User: The target is Immunity protein 50 of a polymorphic toxin system, from Nonlabens.

Target sequence: MNEEIYISDSFGDFNVVVEGDEHSLWAYVFENVNEEYQILCDGFICSRGLTVQSNEDVKTYIEKGSQPPLMEEYASTVAIQENLSPTDISISINMVEIVVEVKSVPFLKIDFEHLKPYSKAVSKDGPYGFAWREEI

Starting nanobody, numbered sequentially: EVQLVESGGGVVQPGGSLRLSCVASRIILSRNNMAWYRQTPGNQRDWLATILRWDFTVYADSVKGRFTVSRDNAKNTVYLQMNSLRPEDTALYYCRDMIFGYWGQGTLVTVSS

In silico complex, binder last:
């Protein structure tokens, strides 16, 4: 049902990969240090249609080695973005920040100074990162 | 290359405690999901606990309340504090990076009188 999404971009020694699984879209930030990649952080972009009700539901995904699906408690009003294709996703990287857009709307922002992910799909801070606030 | 090195295993009496460590090289643990697993001979590795970004934790029912996962960002180390140990906790304990899927070599825990 969900189309495969795997998009990457780079800026200097930094690489950003946007990858979708069966339930969500995530960004991963890498830095090339001495010809080896290091993970700096990741960021939750949005749900692809699945939300779960409880910590118990998240646990079953985590024990299988998957990223946690979005709990409804943390979901914003725009958290679910259905029928995504690779052409719906764009990455912008500069010296200050990374921005991932979904259908031409900024959904994820990671600044390089703090490496904190802010997502419009998130209504409050928690295991999916930080809620996007305009004054940030 | 990425390396994960577990330590802190040993022999302990039932009811005792141990703290396991997992030190990483060439991966920054502070912003990665890290997990602990254990394995007994002839069995698959059992998931025990995961520490998510910003120190959210999730535990298997079998260890909840007895085991605590934590991390020390300054030392690039993840810990598993094991309390109230039982003979059935005897196993080889592994840490695992949940982004790339790397495994450590394991550290042996034996709980016996």
């Amino acid at each position: 049902m969900n189309e495969e999404i795997y998009i990457s971009d780079s800026f200097g020694d930094f690489n950003v990969v946007v990858e979708g699984d069966e339930h969500s879209l995530w960004a991963y930030v890498f830095e090339n240090v001495n010809e080896e990649y290091q993970i700096l952080c990741d960021g939750f972009i949005c749900s692809r249609g699945l939300t779960v009700q409880s910590n118990e539901d998240v646990k079953t995904y985590i024990e299988k080695g998957s990223q946690p699906p979005l709990m409804e408690e943390y979901a914003s009003t725009v958290a679910i973005q259905e029928n995504l294709s690779p052409t719906d996703i764009s990455i912008s990287i500069n010296m200050v920040e990374i921005v991932v857009e979904v259908k031409s709307v900024p959904f994820l922002k990671i600044d390089f100074e703090h490496l904190k992910p802010y997502s419009k799909a998130v209504s409050k801070d928690g295991p999916y990162g930080f809620a996007w606030r305009e004054e940030i | 290359e990425v390396q994960l090195v577990e330590s802190g295993g040993g022999v302990v009496q039932p009811g005792g405690s141990l703290r396991l460590s997992c030190v990483a090289s060439r991966i920054i643990l502070s912003r990665n999901n890290m997990a602990w697993y254990r394995q007994t001979p002839g069995n698959q590795r059992d998931w025990l606990a995961t520490i998510l970004r910003w120190d959210f934790t999730v535990y298997a029912d079998s260890v909840k309340g007895r085991f605590t996962v934590s991390r020390d960002n300054a030392k690039n180390t993840v810990y598993l504090q094991m309390n109230s140990l039982r003979p059935e906790d005897t196993a080889l304990y592994y840490c695992r990076d949940m982004i790339f899927g790397y495994w450590g070599q394991g550290t042996l825990v034996t709980v016996s009188s």

Model: All structures and effects described here are a structural model's predictions, unverified by measurement.

User: How is binding affected by mutating the binder's R to N at position 31?

Model: Very positively, the model predicts. In CDR1, R31 lies against target C41 and L115 and hydrogen-bonds to the H114 backbone. N31 keeps C41 and bonds to the target's L40 backbone instead, so a short amide seems to suit this strand edge. Binder R26 also trades its salt bridge with target E36 for backbone hydrogen bonds. This candidate becomes the parent sequence.

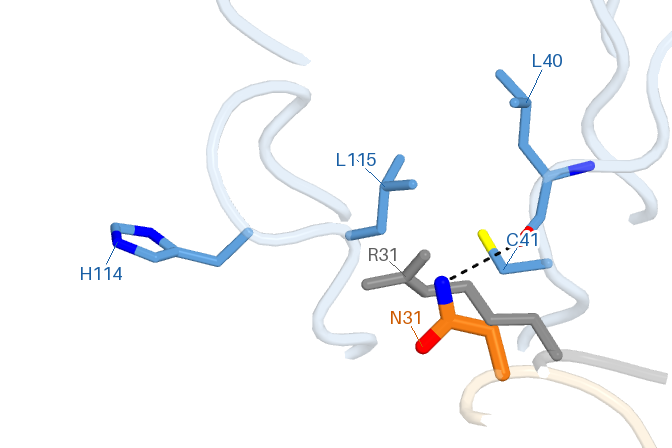
R to N at position 31, with the old side chain gray, the new one orange, and target L40, C41, H114 and L115 blue. In every panel, a dashed line is a polar contact in that particular model; the text follows the consensus of the predictions, so the two can differ.

User: Suppose a candidate introduces R to Q at position 53, W to L at 54 and V to L at 58. What happens to binding?

Model: Predicted binding stays put. In CDR2, Q53 replaces the salt bridge to target D42 with a hydrogen bond and touches more of the surrounding loop. L54 still covers target D125, G126 and F130 but lacks tryptophan's bond to the G126 backbone, while L58 spreads further along the helix bearing target K59. Gains and losses may cancel, and the parent sequence stays.

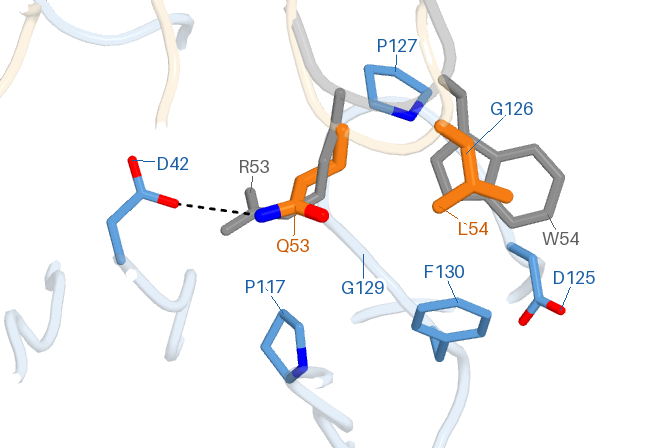
R to Q at position 53 and W to L at 54, near target D42, P127 and F130.

User: What do R to K at position 26, N to L at 32 and F to E at 56 do to binding?

Model: Nothing notable; modelled binding holds steady, although the nanobody sits differently. CDR1 slides along the target strand, its backbone pairing with Y37 instead of I39. K26 meets target E35, and L32 rests against I39. E56 gives up the ring's contacts with target M71 and P127 but hydrogen-bonds to N55. None is carried forward.

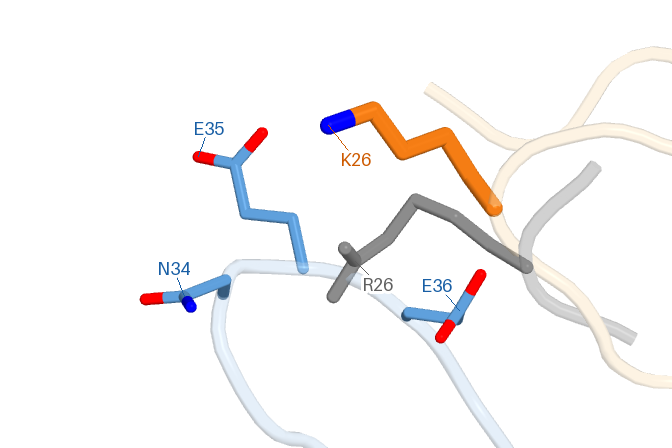
R to K at position 26 near target N34, E35 and E36, with the old binder laid onto the new pose.

User: Evaluate the effect of N to I at position 32 on affinity for the target.

Model: Predicted affinity decreases. N32 only grazes target I39, L40 and C41, and isoleucine merely brushes I39, adding no useful packing. Binder V2 loses target I39, and R26 exchanges its bonds to the target backbone for the E36 salt bridge. These small shifts do not clearly explain the drop. The parent sequence stays.

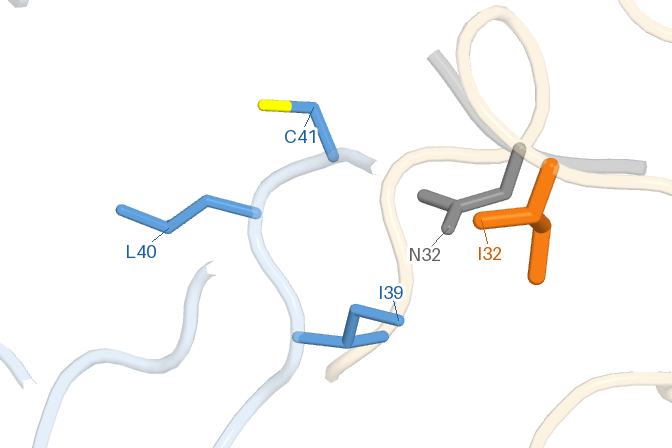
N to I at position 32, beside target I39, L40 and C41.

User: What is your best estimate for F to P at position 100: does it strengthen, weaken or preserve binding?

Model: Weakens, by this estimate. In CDR3, F100 covers target F30 and I39, whereas proline reaches only I39, and the neighboring binder I99 loses its own I39 contact. Proline is probably too short or too constraining for this hydrophobic patch, and it is not kept.

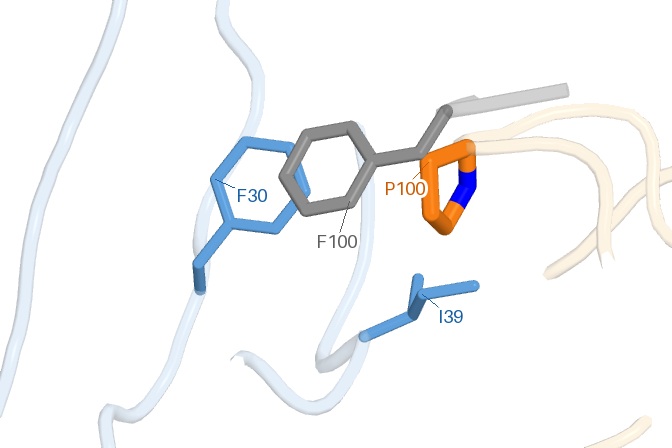
F to P at position 100, beside target F30 and I39.

User: Verdict on R to A at position 53, F to I at 56 and Y to M at 102?

Model: Highly detrimental, by prediction. In the parent sequence, R53 forms a salt bridge with target D42, F56 lies against N55, M71 and P127, and Y102 touches I39. The model cannot place this candidate reliably, so its new contacts are unknown. Alanine cannot make arginine's side-chain bonds, but no single mutation can be blamed. All are dropped.

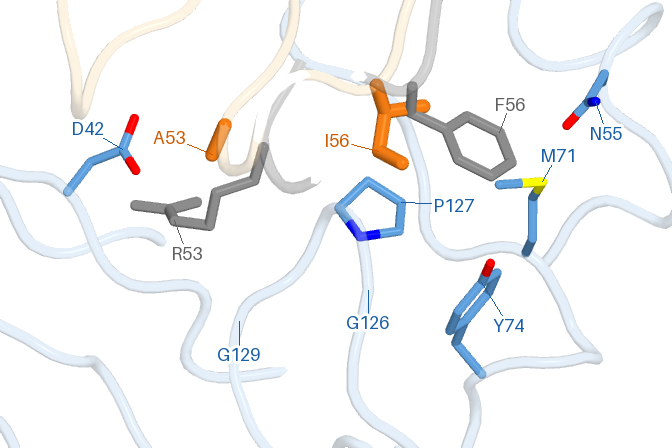
R to A at position 53 and F to I at 56, near target D42, N55, M71 and P127.

User: How is binding affected by N to I at position 33?

Model: Very negatively, in the model. N33, in CDR1, hydrogen-bonds to target Q67. Isoleucine has no polar group to do so and leans against target P68 instead. That nonpolar contact appears to be a poor substitute for the hydrogen bond, so N33 stays.

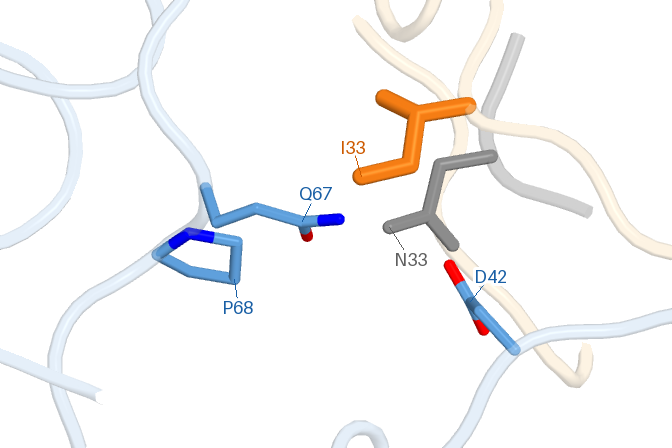
N to I at position 33, near target D42, Q67 and P68.

User: Say we introduce I to V at position 28, L to D at 52 and F to L at 56. What happens to binding?

Model: Predicted binding decreases sharply. In the parent sequence, I28 pairs its backbone with target I39 and touches L40, L52 rests on target P68 and P127, and F56 shares P127. No dependable arrangement emerges for the candidate. Placing a charge against the prolines could be costly, though the other mutations may contribute. The parent sequence is unchanged.

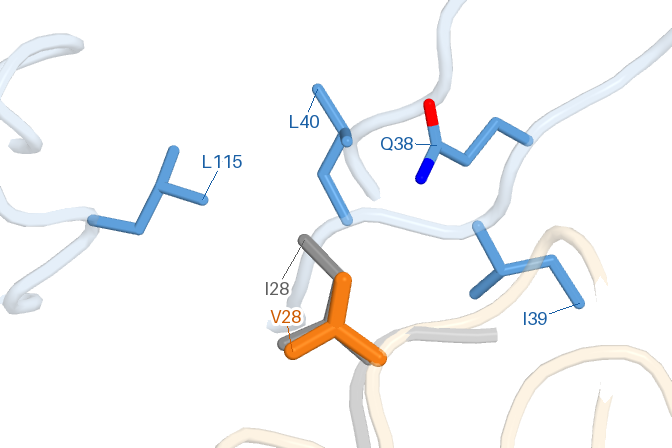
I to V at position 28 near target Q38, I39, L40 and L115, with the candidate laid onto the earlier design's pose.

User: What does L to V at position 29 do to binding?

Model: It strengthens predicted binding. Neither side chain makes lasting contact with the target, so the effect is presumably indirect, perhaps through the shape of CDR1. Binder N32 gains a hydrogen bond to the target's L40 backbone, R53 reaches P117, and R26 swaps backbone bonds for the E36 salt bridge. This candidate is the new parent sequence.

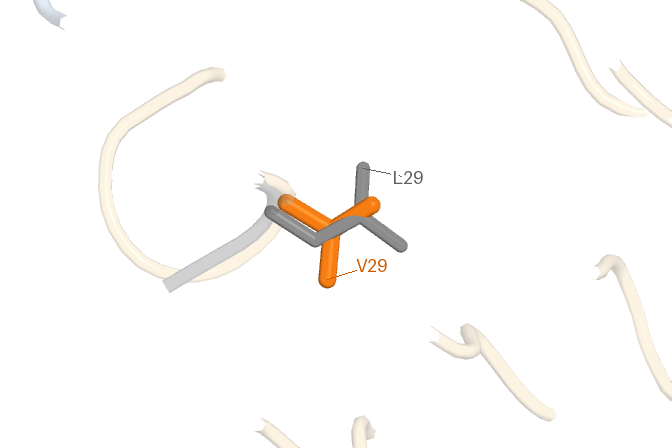
L to V at position 29, with no target residue close enough to be drawn.

User: Evaluate the effect on affinity of N to V at position 32, F to Y at 56 and I to G at 99.

Model: Computed affinity increases. V32 gives up the bond to target L40 and nestles against C41. Y56 keeps the ring's contacts with target N55, M71 and P127 and adds a hydrogen bond to N55. G99 sheds isoleucine's packing against target Y28, F30 and I39.

Meanwhile, the backbones of binder N31 and N33 gain hydrogen bonds to target D42, as R53 loses its salt bridge there. Closer strand pairing may explain the gain, but the credit cannot be divided. All three mutations enter the parent sequence.

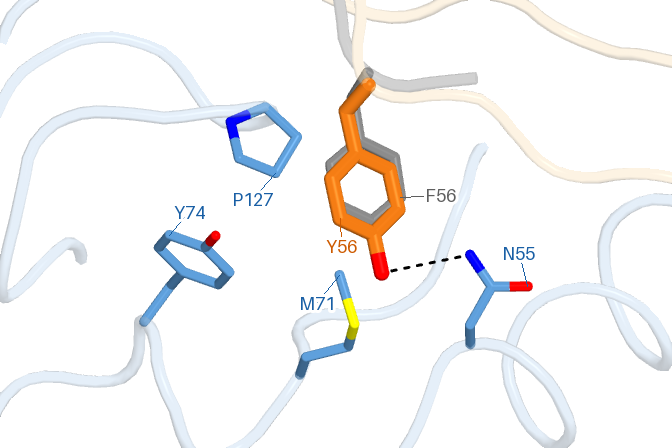
F to Y at position 56, among target N55, M71, Y74 and P127.

User: Would you estimate that I to M at position 27 strengthens, weakens or preserves binding?

Model: Preserves it, by this estimate. Both side chains lie against target I39, suggesting that this CDR1 position accepts either hydrophobic shape. A salt bridge appears between binder K64 and target E56 without evident benefit. I27 stays.

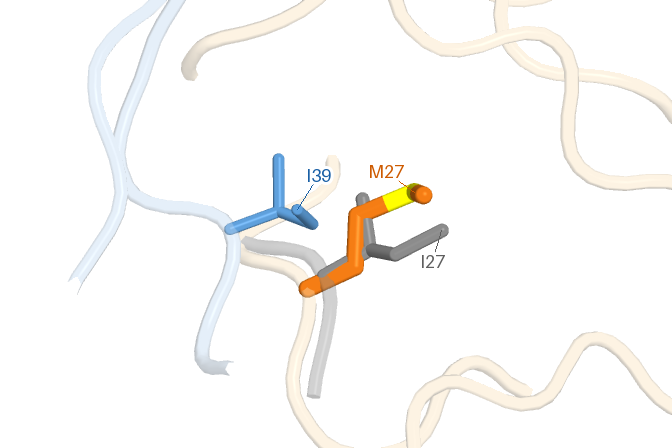
I to M at position 27, beside target I39.

User: Verdict on Y to H at position 102?

Model: Neutral, by prediction. Y102 in CDR3 now only skims target Y37 and I39, and histidine skims just I39. There is probably little to lose at this peripheral position, and the parent sequence stands.

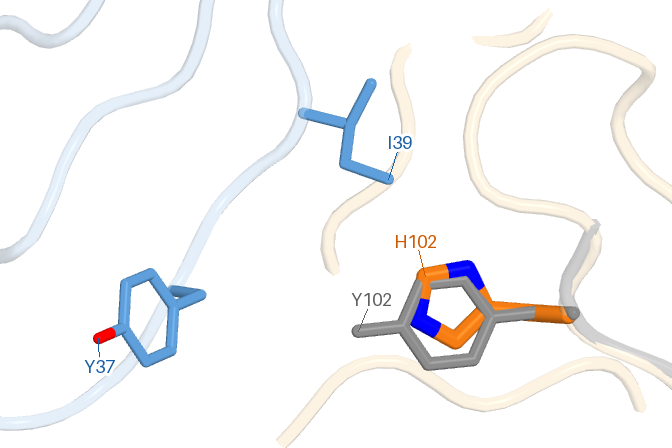
Y to H at position 102, near target Y37 and I39.

User: How is binding affected by N to I at position 31, R to Q at 53 and Y to F at 56?

Model: Negatively, the model predicts. I31 keeps the backbone pairing with target D42 and touches L40, C41 and L115, but loses the amide's bond to the L40 backbone. Q53 still bonds to the D42 backbone but loses target P117, and F56 loses the hydrogen bond to N55. The missing polar contacts are a plausible cause, though none is isolated. The parent sequence stays.

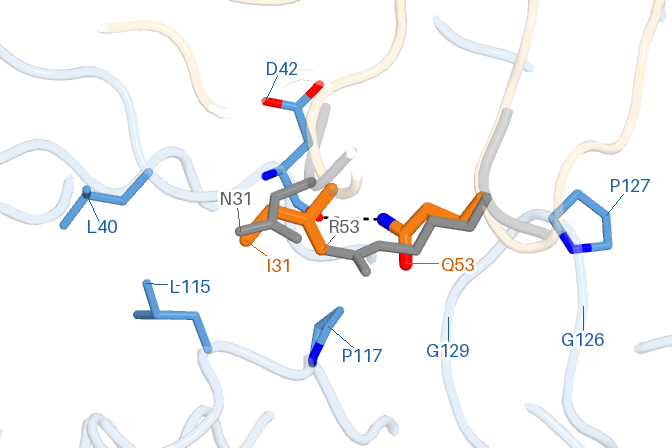
R to Q at position 53 and N to I at 31, near target L40, D42, L115, P117 and P127.

User: Suppose F to L at position 100 is introduced. What happens to binding?

Model: Modelled binding stays put. Leucine covers target Y28, F30 and I39 just as phenylalanine does. Together with the proline result, this suggests the patch needs hydrophobic reach but not an aromatic ring. F100 is retained.

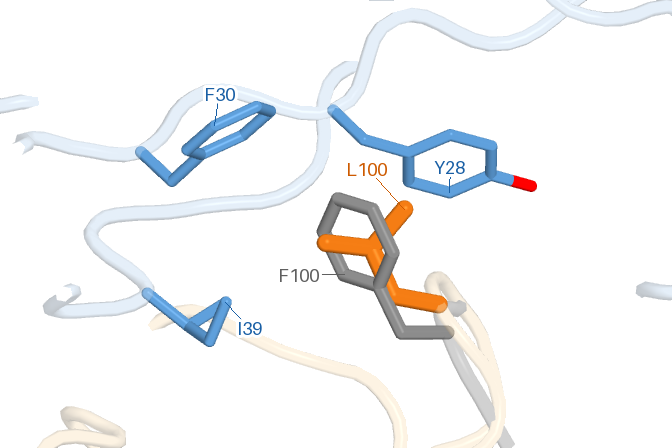
F to L at position 100, against target Y28, F30 and I39.

User: What does I to L at position 28 do to binding?

Model: Nothing notable is predicted. Leucine keeps both the backbone pairing with target I39 and the contact with L40, so the side chain's branching seems to matter little. The parent sequence stands.

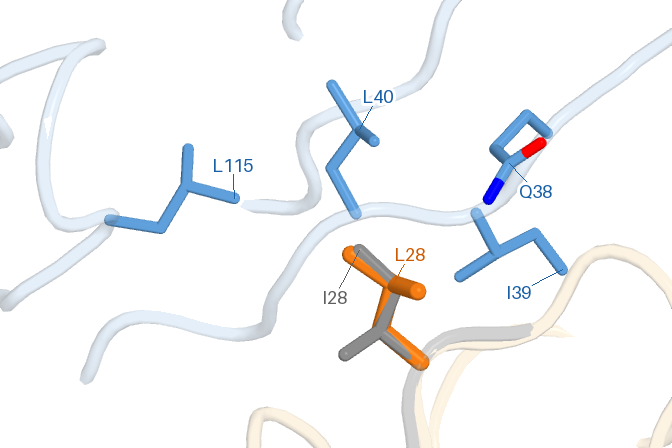
I to L at position 28, near target Q38, I39, L40 and L115.

User: Which design is best overall, and what does this target want from a binder?

Model: The best carries L to V at position 29, R to N at 31, N to V at 32, F to Y at 56 and I to G at 99. It is predicted to bind far better than the starting nanobody, with a confidently modelled interface.

Its sequence: EVQLVESGGGVVQPGGSLRLSCVASRIIVSNVNMAWYRQTPGNQRDWLATILRWDYTVYADSVKGRFTVSRDNAKNTVYLQMNSLRPEDTALYYCRDMGFGYWGQGTLVTVSS

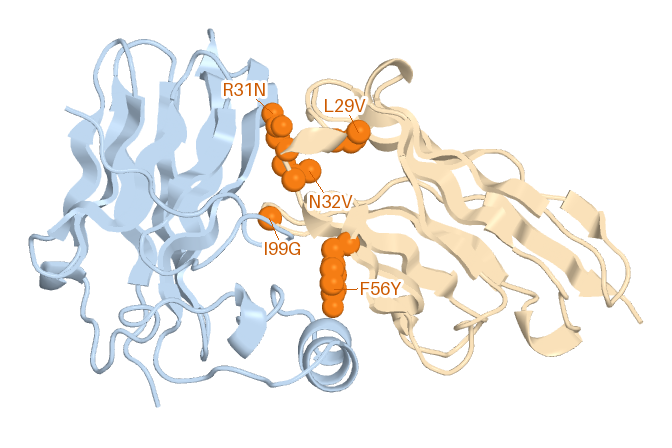
The final complex, with the target pale blue, the binder pale orange, and side chains that differ from the start as orange spheres.

The predictions favor a CDR1 that pairs with the target strand from I39 to D42. The clearest side-chain preferences are asparagine at binder position 31, bonding to the target's L40 backbone, and at 33, bonding to Q67. Valine at 29 seems to help indirectly. Binder positions 27, 28 and 100 suit sizeable hydrophobic residues against target I39, L40 and F30, with some freedom of shape.

In CDR2, the favored design has L52 against target P68 and P127, R53 bonding to the D42 backbone, W54 over F130, and Y56 combining ring packing with a bond to N55. Framework W47 rests against the target helix at K59, I62 and E63. The support for binder V32, Y56 and G99 comes from their combination.

The predictions argue against arginine at 31, isoleucine at 32 or 33, and proline at 100. Alanine at 53, aspartate at 52, valine at 28 and isoleucine or leucine at 56 also warrant caution, though each fares badly only alongside other mutations.